# Fitting a minibinder to a phage tail terminator

The binder covers a mixed surface on the tail terminator from unclassified Zierdtviridae. Strands, loops and a helix together present a patch of aromatic and aliphatic side chains, with polar and charged groups alongside.

Target sequence: MSEWHGAPYPDFEKVVGTLLRPLVAYDEHIGNFLVAGYDQIAATMEEGTPFITILKRGGPIDPDDFTAYPLIEVSCWGKSRPVAVKAETDVLGLMMSAAATEVDGALIDSVEDLTGSEEVNLENPDDRCVTRMFRLGFRPQYPD

Starting binder, 70 residues: HPPPEVPQEEFERVMAEVRRILKEDGDAKAAGRELSKFMRENPDRFNDEQIDRAFLLMKAIIRLGQEQAQ

This is the structural model for those sequences.
Amino acid sequence: MSEWHGAPYPDFEKVVGTLLRPLVAYDEHIGNFLVAGYDQIAATMEEGTPFITILKRGGPIDPDDFTAYPLIEVSCWGKSRPVAVKAETDVLGLMMSAAATEVDGALIDSVEDLTGSEEVNLENPDDRCVTRMFRLGFRPQYPD
Amino acid sequence: HPPPEVPQEEFERVMAEVRRILKEDGDAKAAGRELSKFMRENPDRFNDEQIDRAFLLMKAIIRLGQEQAQ
Repeated sequence: MSEWHGAPYPDFEKVVGTLLRPLVAYDEHIGNFLVAGYDQIAATMEEGTPFITILKRGGPIDPDDFTAYPLIEVSCWGKSRPVAVKAETDVLGLMMSAAATEVDGALIDSVEDLTGSEEVNLENPDDRCVTRMFRLGFRPQYPD
Repeated sequence: HPPPEVPQEEFERVMAEVRRILKEDGDAKAAGRELSKFMRENPDRFNDEQIDRAFLLMKAIIRLGQEQAQ
């Protein structure tokens, strides 16, 4: 596979994980869905604290300035819906305040909340996992 | 040398098995562990649609497990 993008980008999921880390009790309560798995998520919910999963999707790279715009899916899991929704509210606050800040040595160029423009699924009002979708902007990392 | 994507037929068989454990046995823990094992044993082998479906199934499993724990 060629690297047609031409420049290194940060680990988007790790950067978001660092940004959102204050919202969970332990390092093990935040991470990629595929790594966390059932036992880890379930154990957190039994304790009554939130678990946060972060999943990076693809996204375009601006051909002029090479800013990458990954879609980042953040899911908040709670023992009850109020726990999950509170975590979601806190996620929204931290994510929307992150534009033009540096996390893990990576500048977060922009943050766009896509959930507000796409209808939140209300078919499961007792859903104890609520998801927000964000589009973030990351410029290529520059060596010091 | 990247690992090939999980064949769709294999993915569907596992998803159906997980759903069967959940529905027939009513055993959210066993269903969740089976799904998690499948995903962890196949790193970097899932496309976006497969990941979406696994995520939705895990949500259903976790919700049922919470109801069973009450």

None of these binders has been made or assayed, so all structures and outcomes are predictions. Each variant is built from the incumbent, the best design so far, and compared with it. Residues belong to the binder unless assigned to the target.

## 1. I62E

With I62E, the modelled interface deteriorates sharply. Ile62, on helix 3, nestles among the target's Tyr38, Ile41, Met45 and Trp77. The glutamate variant cannot be placed reliably, probably because burying a charge among these nonpolar groups is costly.

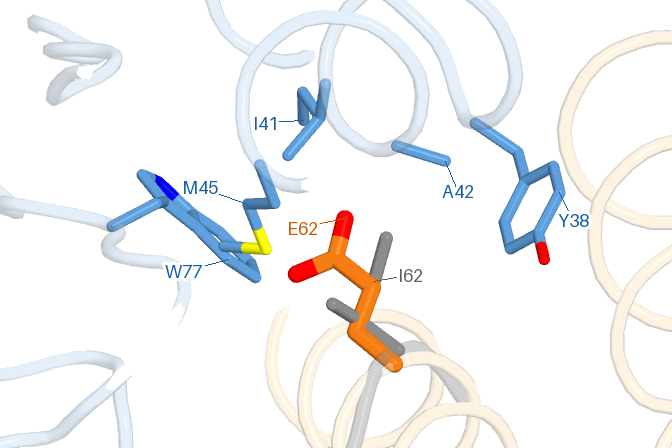
I62E overlaid on the earlier pose, with the old side chain gray, the new one orange, and target residues including Tyr38, Met45 and Trp77 blue. Throughout, dashed lines are the polar contacts of just the one model drawn; the text goes by what most predictions agree on, which may be fewer bonds.

## 2. F55I

The swap F55I makes the modelled interface deteriorate. Phe55 extends from helix 3 to the target's Phe33 and Trp77. Isoleucine is also hydrophobic, but its shorter, branched side chain may not reach them; its actual contacts are uncertain.

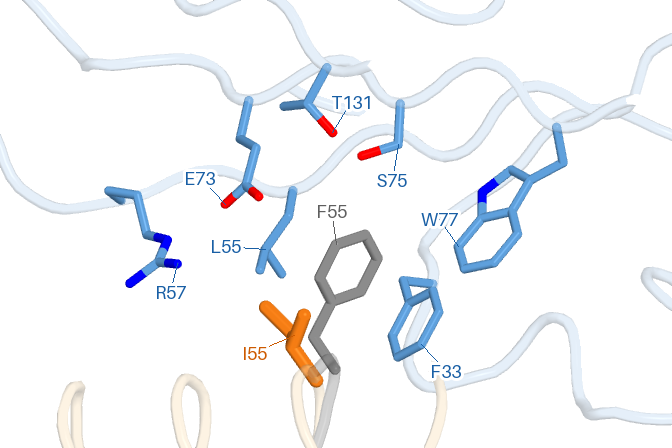
F55I beside target residues Phe33, Ser75 and Trp77.

## 3. D52Q

Under D52Q, the modelled interface deteriorates. Asp52, on helix 3, forms a salt bridge with the target's Arg57. Neutral glutamine cannot supply that charge pairing, which may explain why the variant finds no clear position.

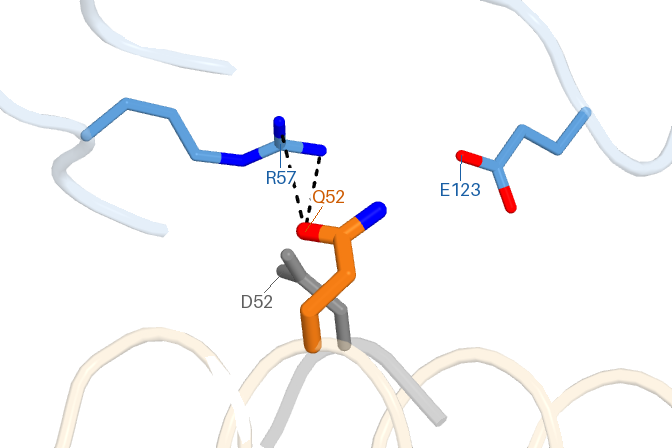
D52Q with target residues Arg57 and Glu123.

## 4. I51A and Q66K

When I51A and Q66K enter together, the modelled interface deteriorates greatly. Near one end of helix 3, Ile51 rests on the target's Leu55. Near the other, Gln66 meets the target's Met45 and Arg128 and hydrogen-bonds to its Gly78 backbone. No dependable pose emerges: alanine may leave a gap, lysine may repel the arginine, or both.

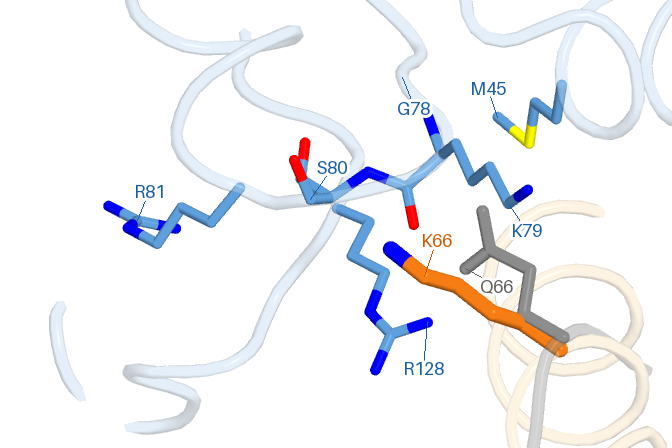
Q66K overlaid on the earlier pose, near target residues Met45, Gly78 and Arg128.

## 5. G32L and F55Y

This variant pairs G32L with F55Y, and the modelled interface deteriorates severely. Gly32, on helix 2, grazes the target's Tyr38, while Phe55 lies against its Phe33 and Trp77. The swaps add a bulky side chain and a hydroxyl, respectively. Crowding is plausible, but the pose is unresolved and this variant cannot separate their effects.

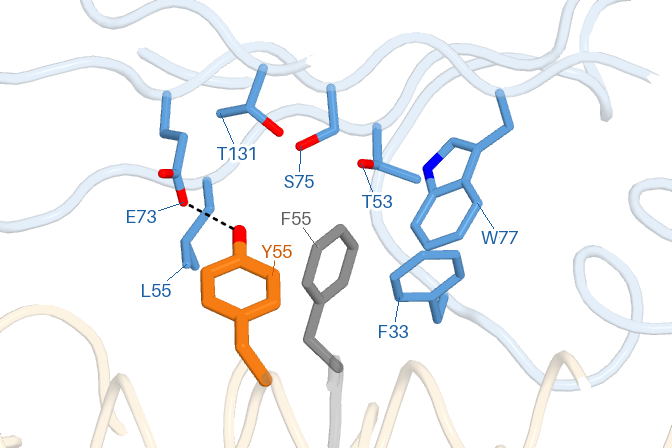
F55Y among target residues Phe33, Glu73, Ser75 and Trp77.

## 6. I62K

I62K causes the modelled interface to deteriorate steeply. Lysine, like glutamate, leaves the binder without a convincing placement. Since both charges fare badly, the hollow around the target's Tyr38 and Met45 appears to need a nonpolar occupant.

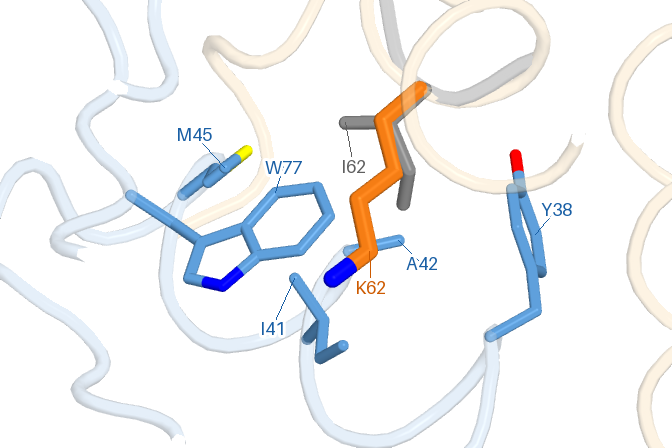
I62K overlaid on the earlier pose, among target residues Tyr38, Ile41, Met45 and Trp77.

## 7. S36H

After S36H, the modelled interface deteriorates. Ser36, on helix 2, hydrogen-bonds to the backbone of the target's Tyr38. Histidine's ring is probably too large for so close an approach, although its contacts cannot be assigned.

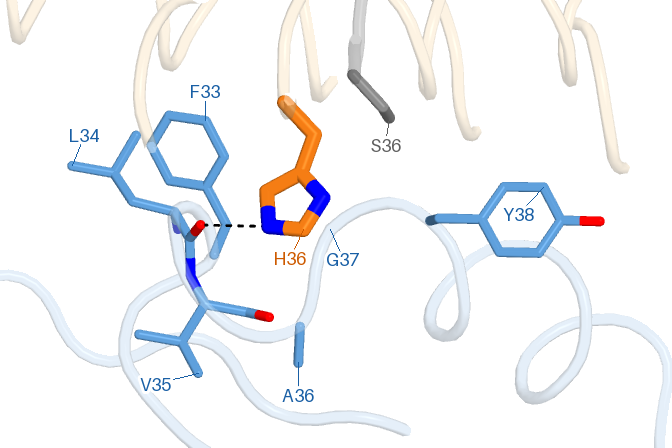
S36H beside the target stretch from Phe33 to Tyr38.

## 8. K59P

With K59P in place, the modelled interface deteriorates drastically. Lys59 lies against the target's Trp77 and Cys129. Proline lacks both its reach and a backbone amide hydrogen, so it may distort helix 3, consistent with the variant's ill-defined pose.

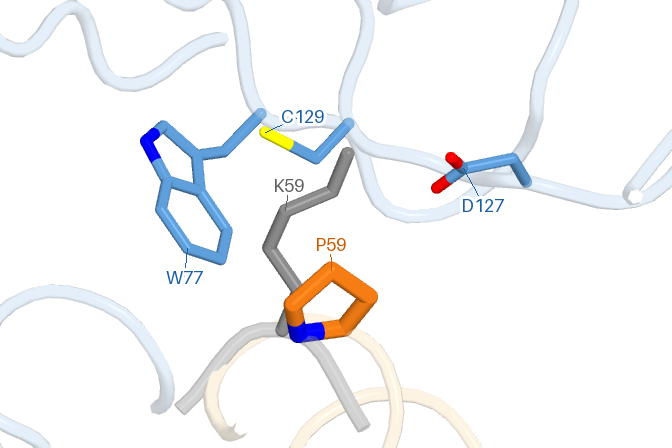
K59P overlaid on the earlier pose, near target residues Trp77, Asp127 and Cys129.

## 9. A28F and D52Q

Combining A28F with D52Q makes the modelled interface deteriorate. Ala28, on helix 2, only brushes the target's Tyr38, and where the larger phenylalanine would settle is unclear. The outcome resembles that of D52Q alone, so losing the salt bridge to the target's Arg57 may be explanation enough.

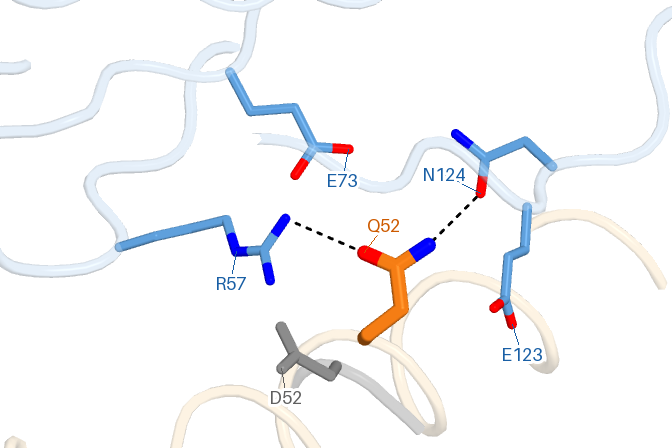
D52Q with target residues Arg57, Glu73 and Glu123.

## 10. M58S

The swap is M58S, and the modelled interface deteriorates sharply. Met58, on helix 3, covers the target's Phe33 and Tyr38. Small, polar serine presumably leaves these rings poorly covered, and the binder no longer docks convincingly.

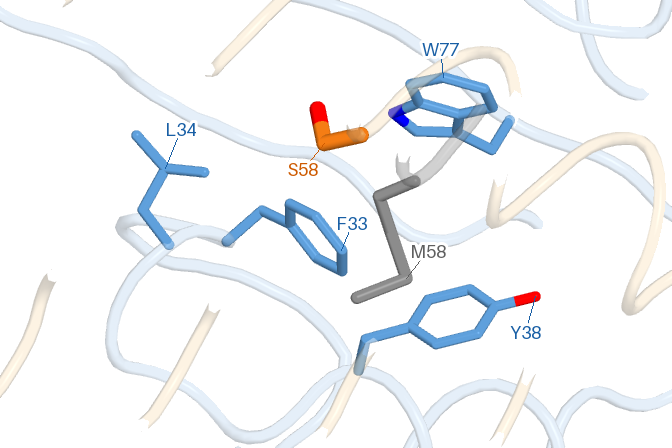
M58S facing target residues Phe33, Tyr38 and Trp77.

## 11. A54M

With A54M, the modelled interface improves greatly. Ala54, on helix 3, makes glancing contact with the target's Phe33, and methionine extends this light touch to its Leu34. Meanwhile, binder Arg40 loses a hydrogen bond to the target's Val35 backbone. Methionine may fill spare room, but the contacts do not explain so large a gain. This variant becomes the incumbent.

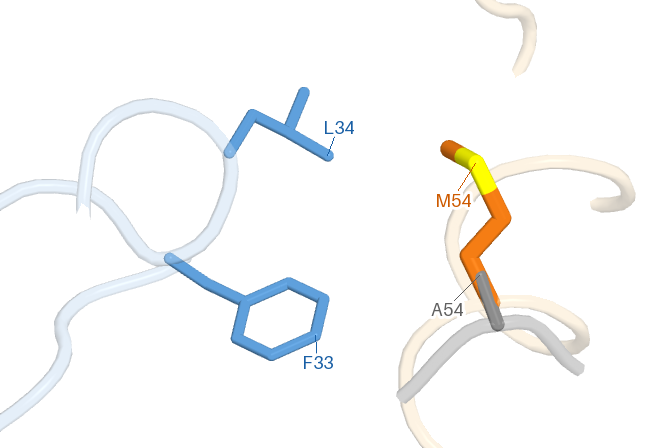
A54M next to target residues Phe33 and Leu34.

## 12. M39R and D52E

On adding M39R and D52E, the modelled interface deteriorates severely. Met39, on helix 2, sits against the target's Phe33 and Leu34, a patch that probably suits arginine poorly. Glutamate keeps the charge of Asp52, but its extra length could misalign the bridge to the target's Arg57. The pose is uncertain, and either swap could be responsible.

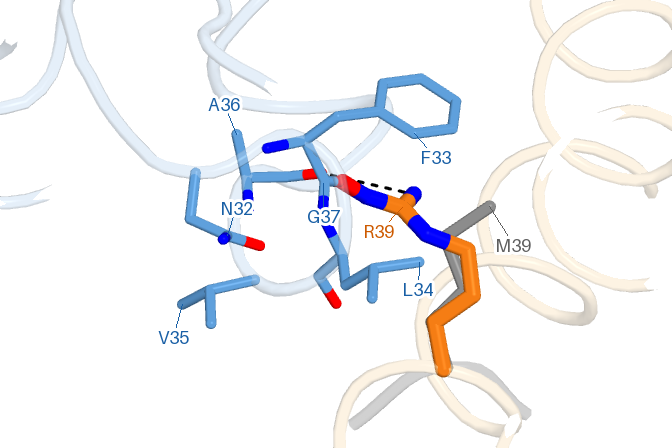
M39R by the target loop containing Phe33 and Leu34.

## 13. K59E and R63L

Together, K59E and R63L make the modelled interface deteriorate greatly. On the incumbent's helix 3, Lys59 touches the target's Trp77 and Cys129 and forms a salt bridge with its Asp127, while Arg63 skims the target's Asn124. Glutamate could turn that attraction into repulsion, but the variant has no trustworthy pose and neither swap is isolated.

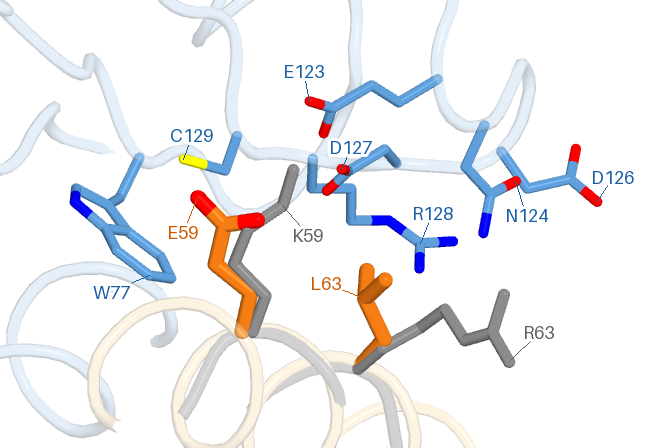
K59E and R63L overlaid on the earlier pose, near target residues Trp77, Asn124 and Asp127.

## 14. R63N

R63N leaves the modelled interface essentially unchanged. Faint contact with the target's Asn124 gives way to faint contact with its Asp127 and Arg128, suggesting that position 63 contributes little in this design. The incumbent keeps arginine.

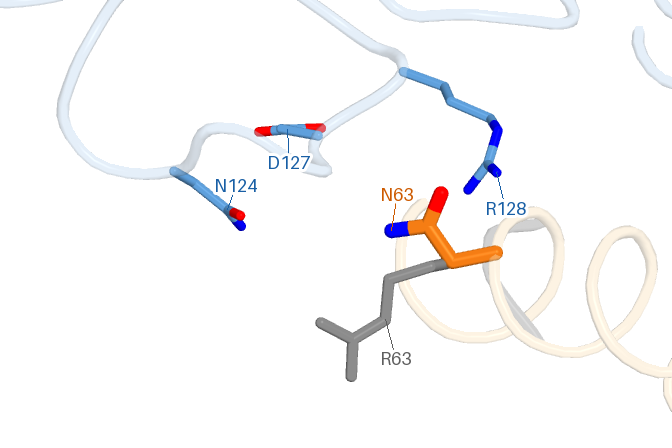
R63N with target residues Asn124, Asp127 and Arg128.

## 15. K59I

Under K59I, the modelled interface improves. Isoleucine gives up the salt bridge to the target's Asp127 but stays against its Trp77 and Cys129, which probably prefer a wholly nonpolar neighbour. Binder Arg63 now forms a salt bridge with the target's Asp126, although it also approaches the target's like-charged Arg128. K59I is carried forward.

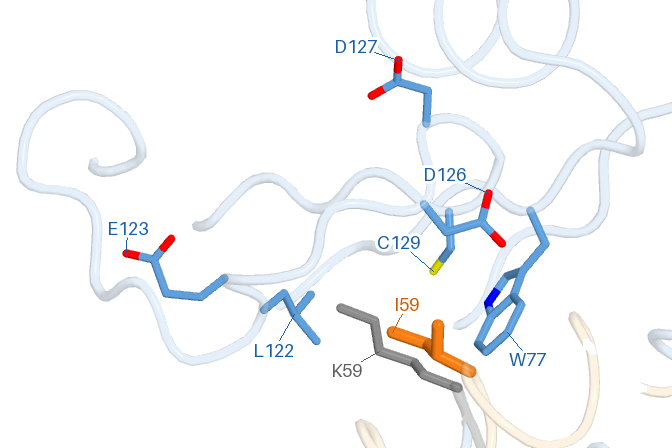
K59I beside target residues Trp77, Asp127 and Cys129.

## 16. P43V

After P43V, the modelled interface improves. Pro43, in a binder loop, has no lasting contact with the target, whereas valine leans on the target's Leu34. Binder Leu56 and Ile59 also gain contacts with the target's Pro125 and Asp126, respectively, perhaps because the loop lets helix 3 resettle. Val43 joins the incumbent.

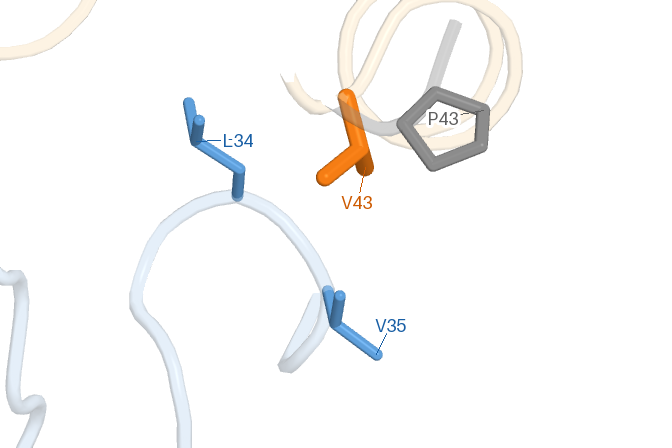
P43V near target residues Leu34 and Val35.

## 17. F55Y

With F55Y alone, the modelled interface holds about steady. The ring stays against the target's Phe33 and Trp77, and tyrosine adds hydrogen bonds to its Glu73 and Ser75. These may only repay the cost of burying a hydroxyl. The result points to G32L as the likelier problem in variant 5, though the background differs. Phe55 stays.

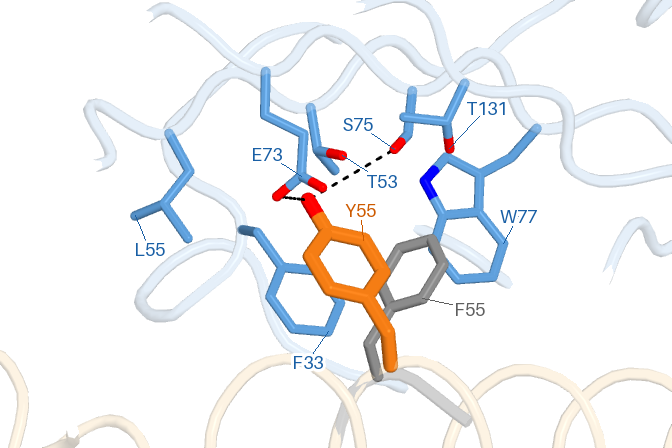
F55Y with target residues Phe33, Glu73, Ser75 and Trp77.

## 18. K29M

K29M makes no appreciable difference to the modelled interface. At this helix 2 position, both side chains rest on the target's Tyr38, suggesting that a long, flexible chain serves with or without a charge. The swap is not kept.

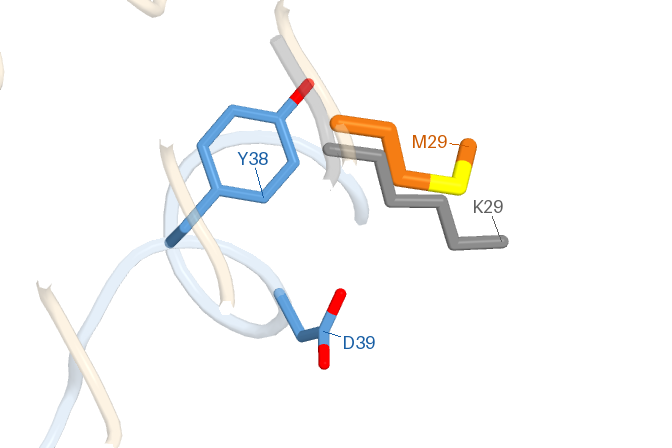
K29M beside target residues Tyr38 and Asp39.

## 19. F55K and M58F

When F55K and M58F enter together, the modelled interface improves. Lys55 retains contact with the target's Phe33, forms a salt bridge with its Glu73, and hydrogen-bonds to its Ser75 and Thr131. Phe58 keeps methionine's contacts with the target's Phe33, Tyr38 and Trp77 and also reaches its Ile41.

Elsewhere, the backbone of binder Asp48 gains a hydrogen bond to the target's Arg57, while binder Phe46 and Ile62 lose contact with the target's Leu34 and Ile41, respectively. Lysine plausibly satisfies the polar groups while phenylalanine covers the aromatic ones, but neither swap can be credited alone. Both are kept.

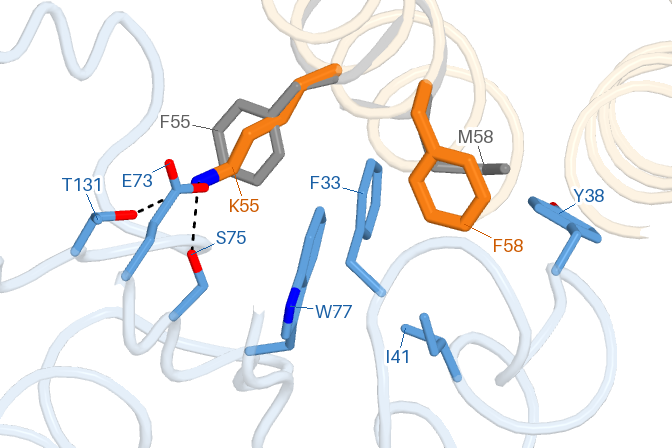
F55K and M58F among target residues Phe33, Tyr38, Glu73 and Trp77.

## What the target wants from a binder

The best design carries P43V, A54M, F55K, M58F and K59I. Its modelled interface is greatly improved over the start and is predicted with confidence.

Final sequence: HPPPEVPQEEFERVMAEVRRILKEDGDAKAAGRELSKFMRENVDRFNDEQIDRMKLLFIAIIRLGQEQAQ

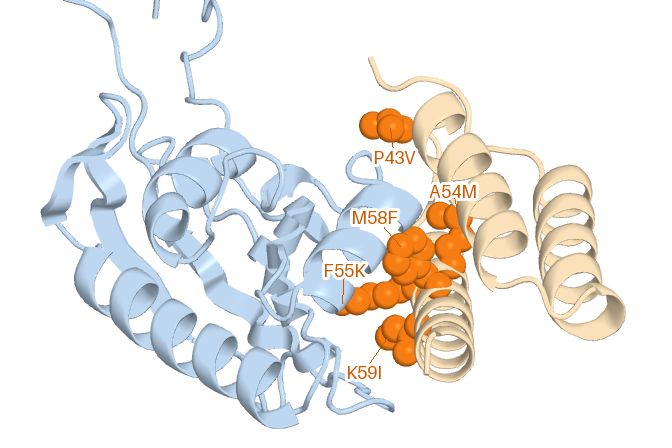
The final complex, with the target pale blue, the binder pale orange, and side chains that differ from the start as orange spheres.

The predictions favor a nonpolar face on helix 3, where Phe58, Ile59, Ile61 and Ile62 cover the target's Phe33, Tyr38, Met45 and Trp77. Met39 extends this face over the target's Leu34. Methionine at 54 and valine at 43 are also favored, although neither is a main contact in the final model.

Polar side chains fit where they have partners. Binder Asp48 and Asp52 pair with the target's Arg57, binder Arg33 with the target's Asp39, and the binder's small Ser36 with the target's Tyr38 backbone. Position 55 accepts an aromatic ring or, alongside Phe58, a lysine that reaches the target's Glu73. Positions 29 and 63 each tolerate an uncharged replacement in the designs tried.

The predictions argue against either charge at 62, a small polar residue at 58, proline at 59, isoleucine at 55, a bulky side chain at 36, and loss of the negative charge at 52.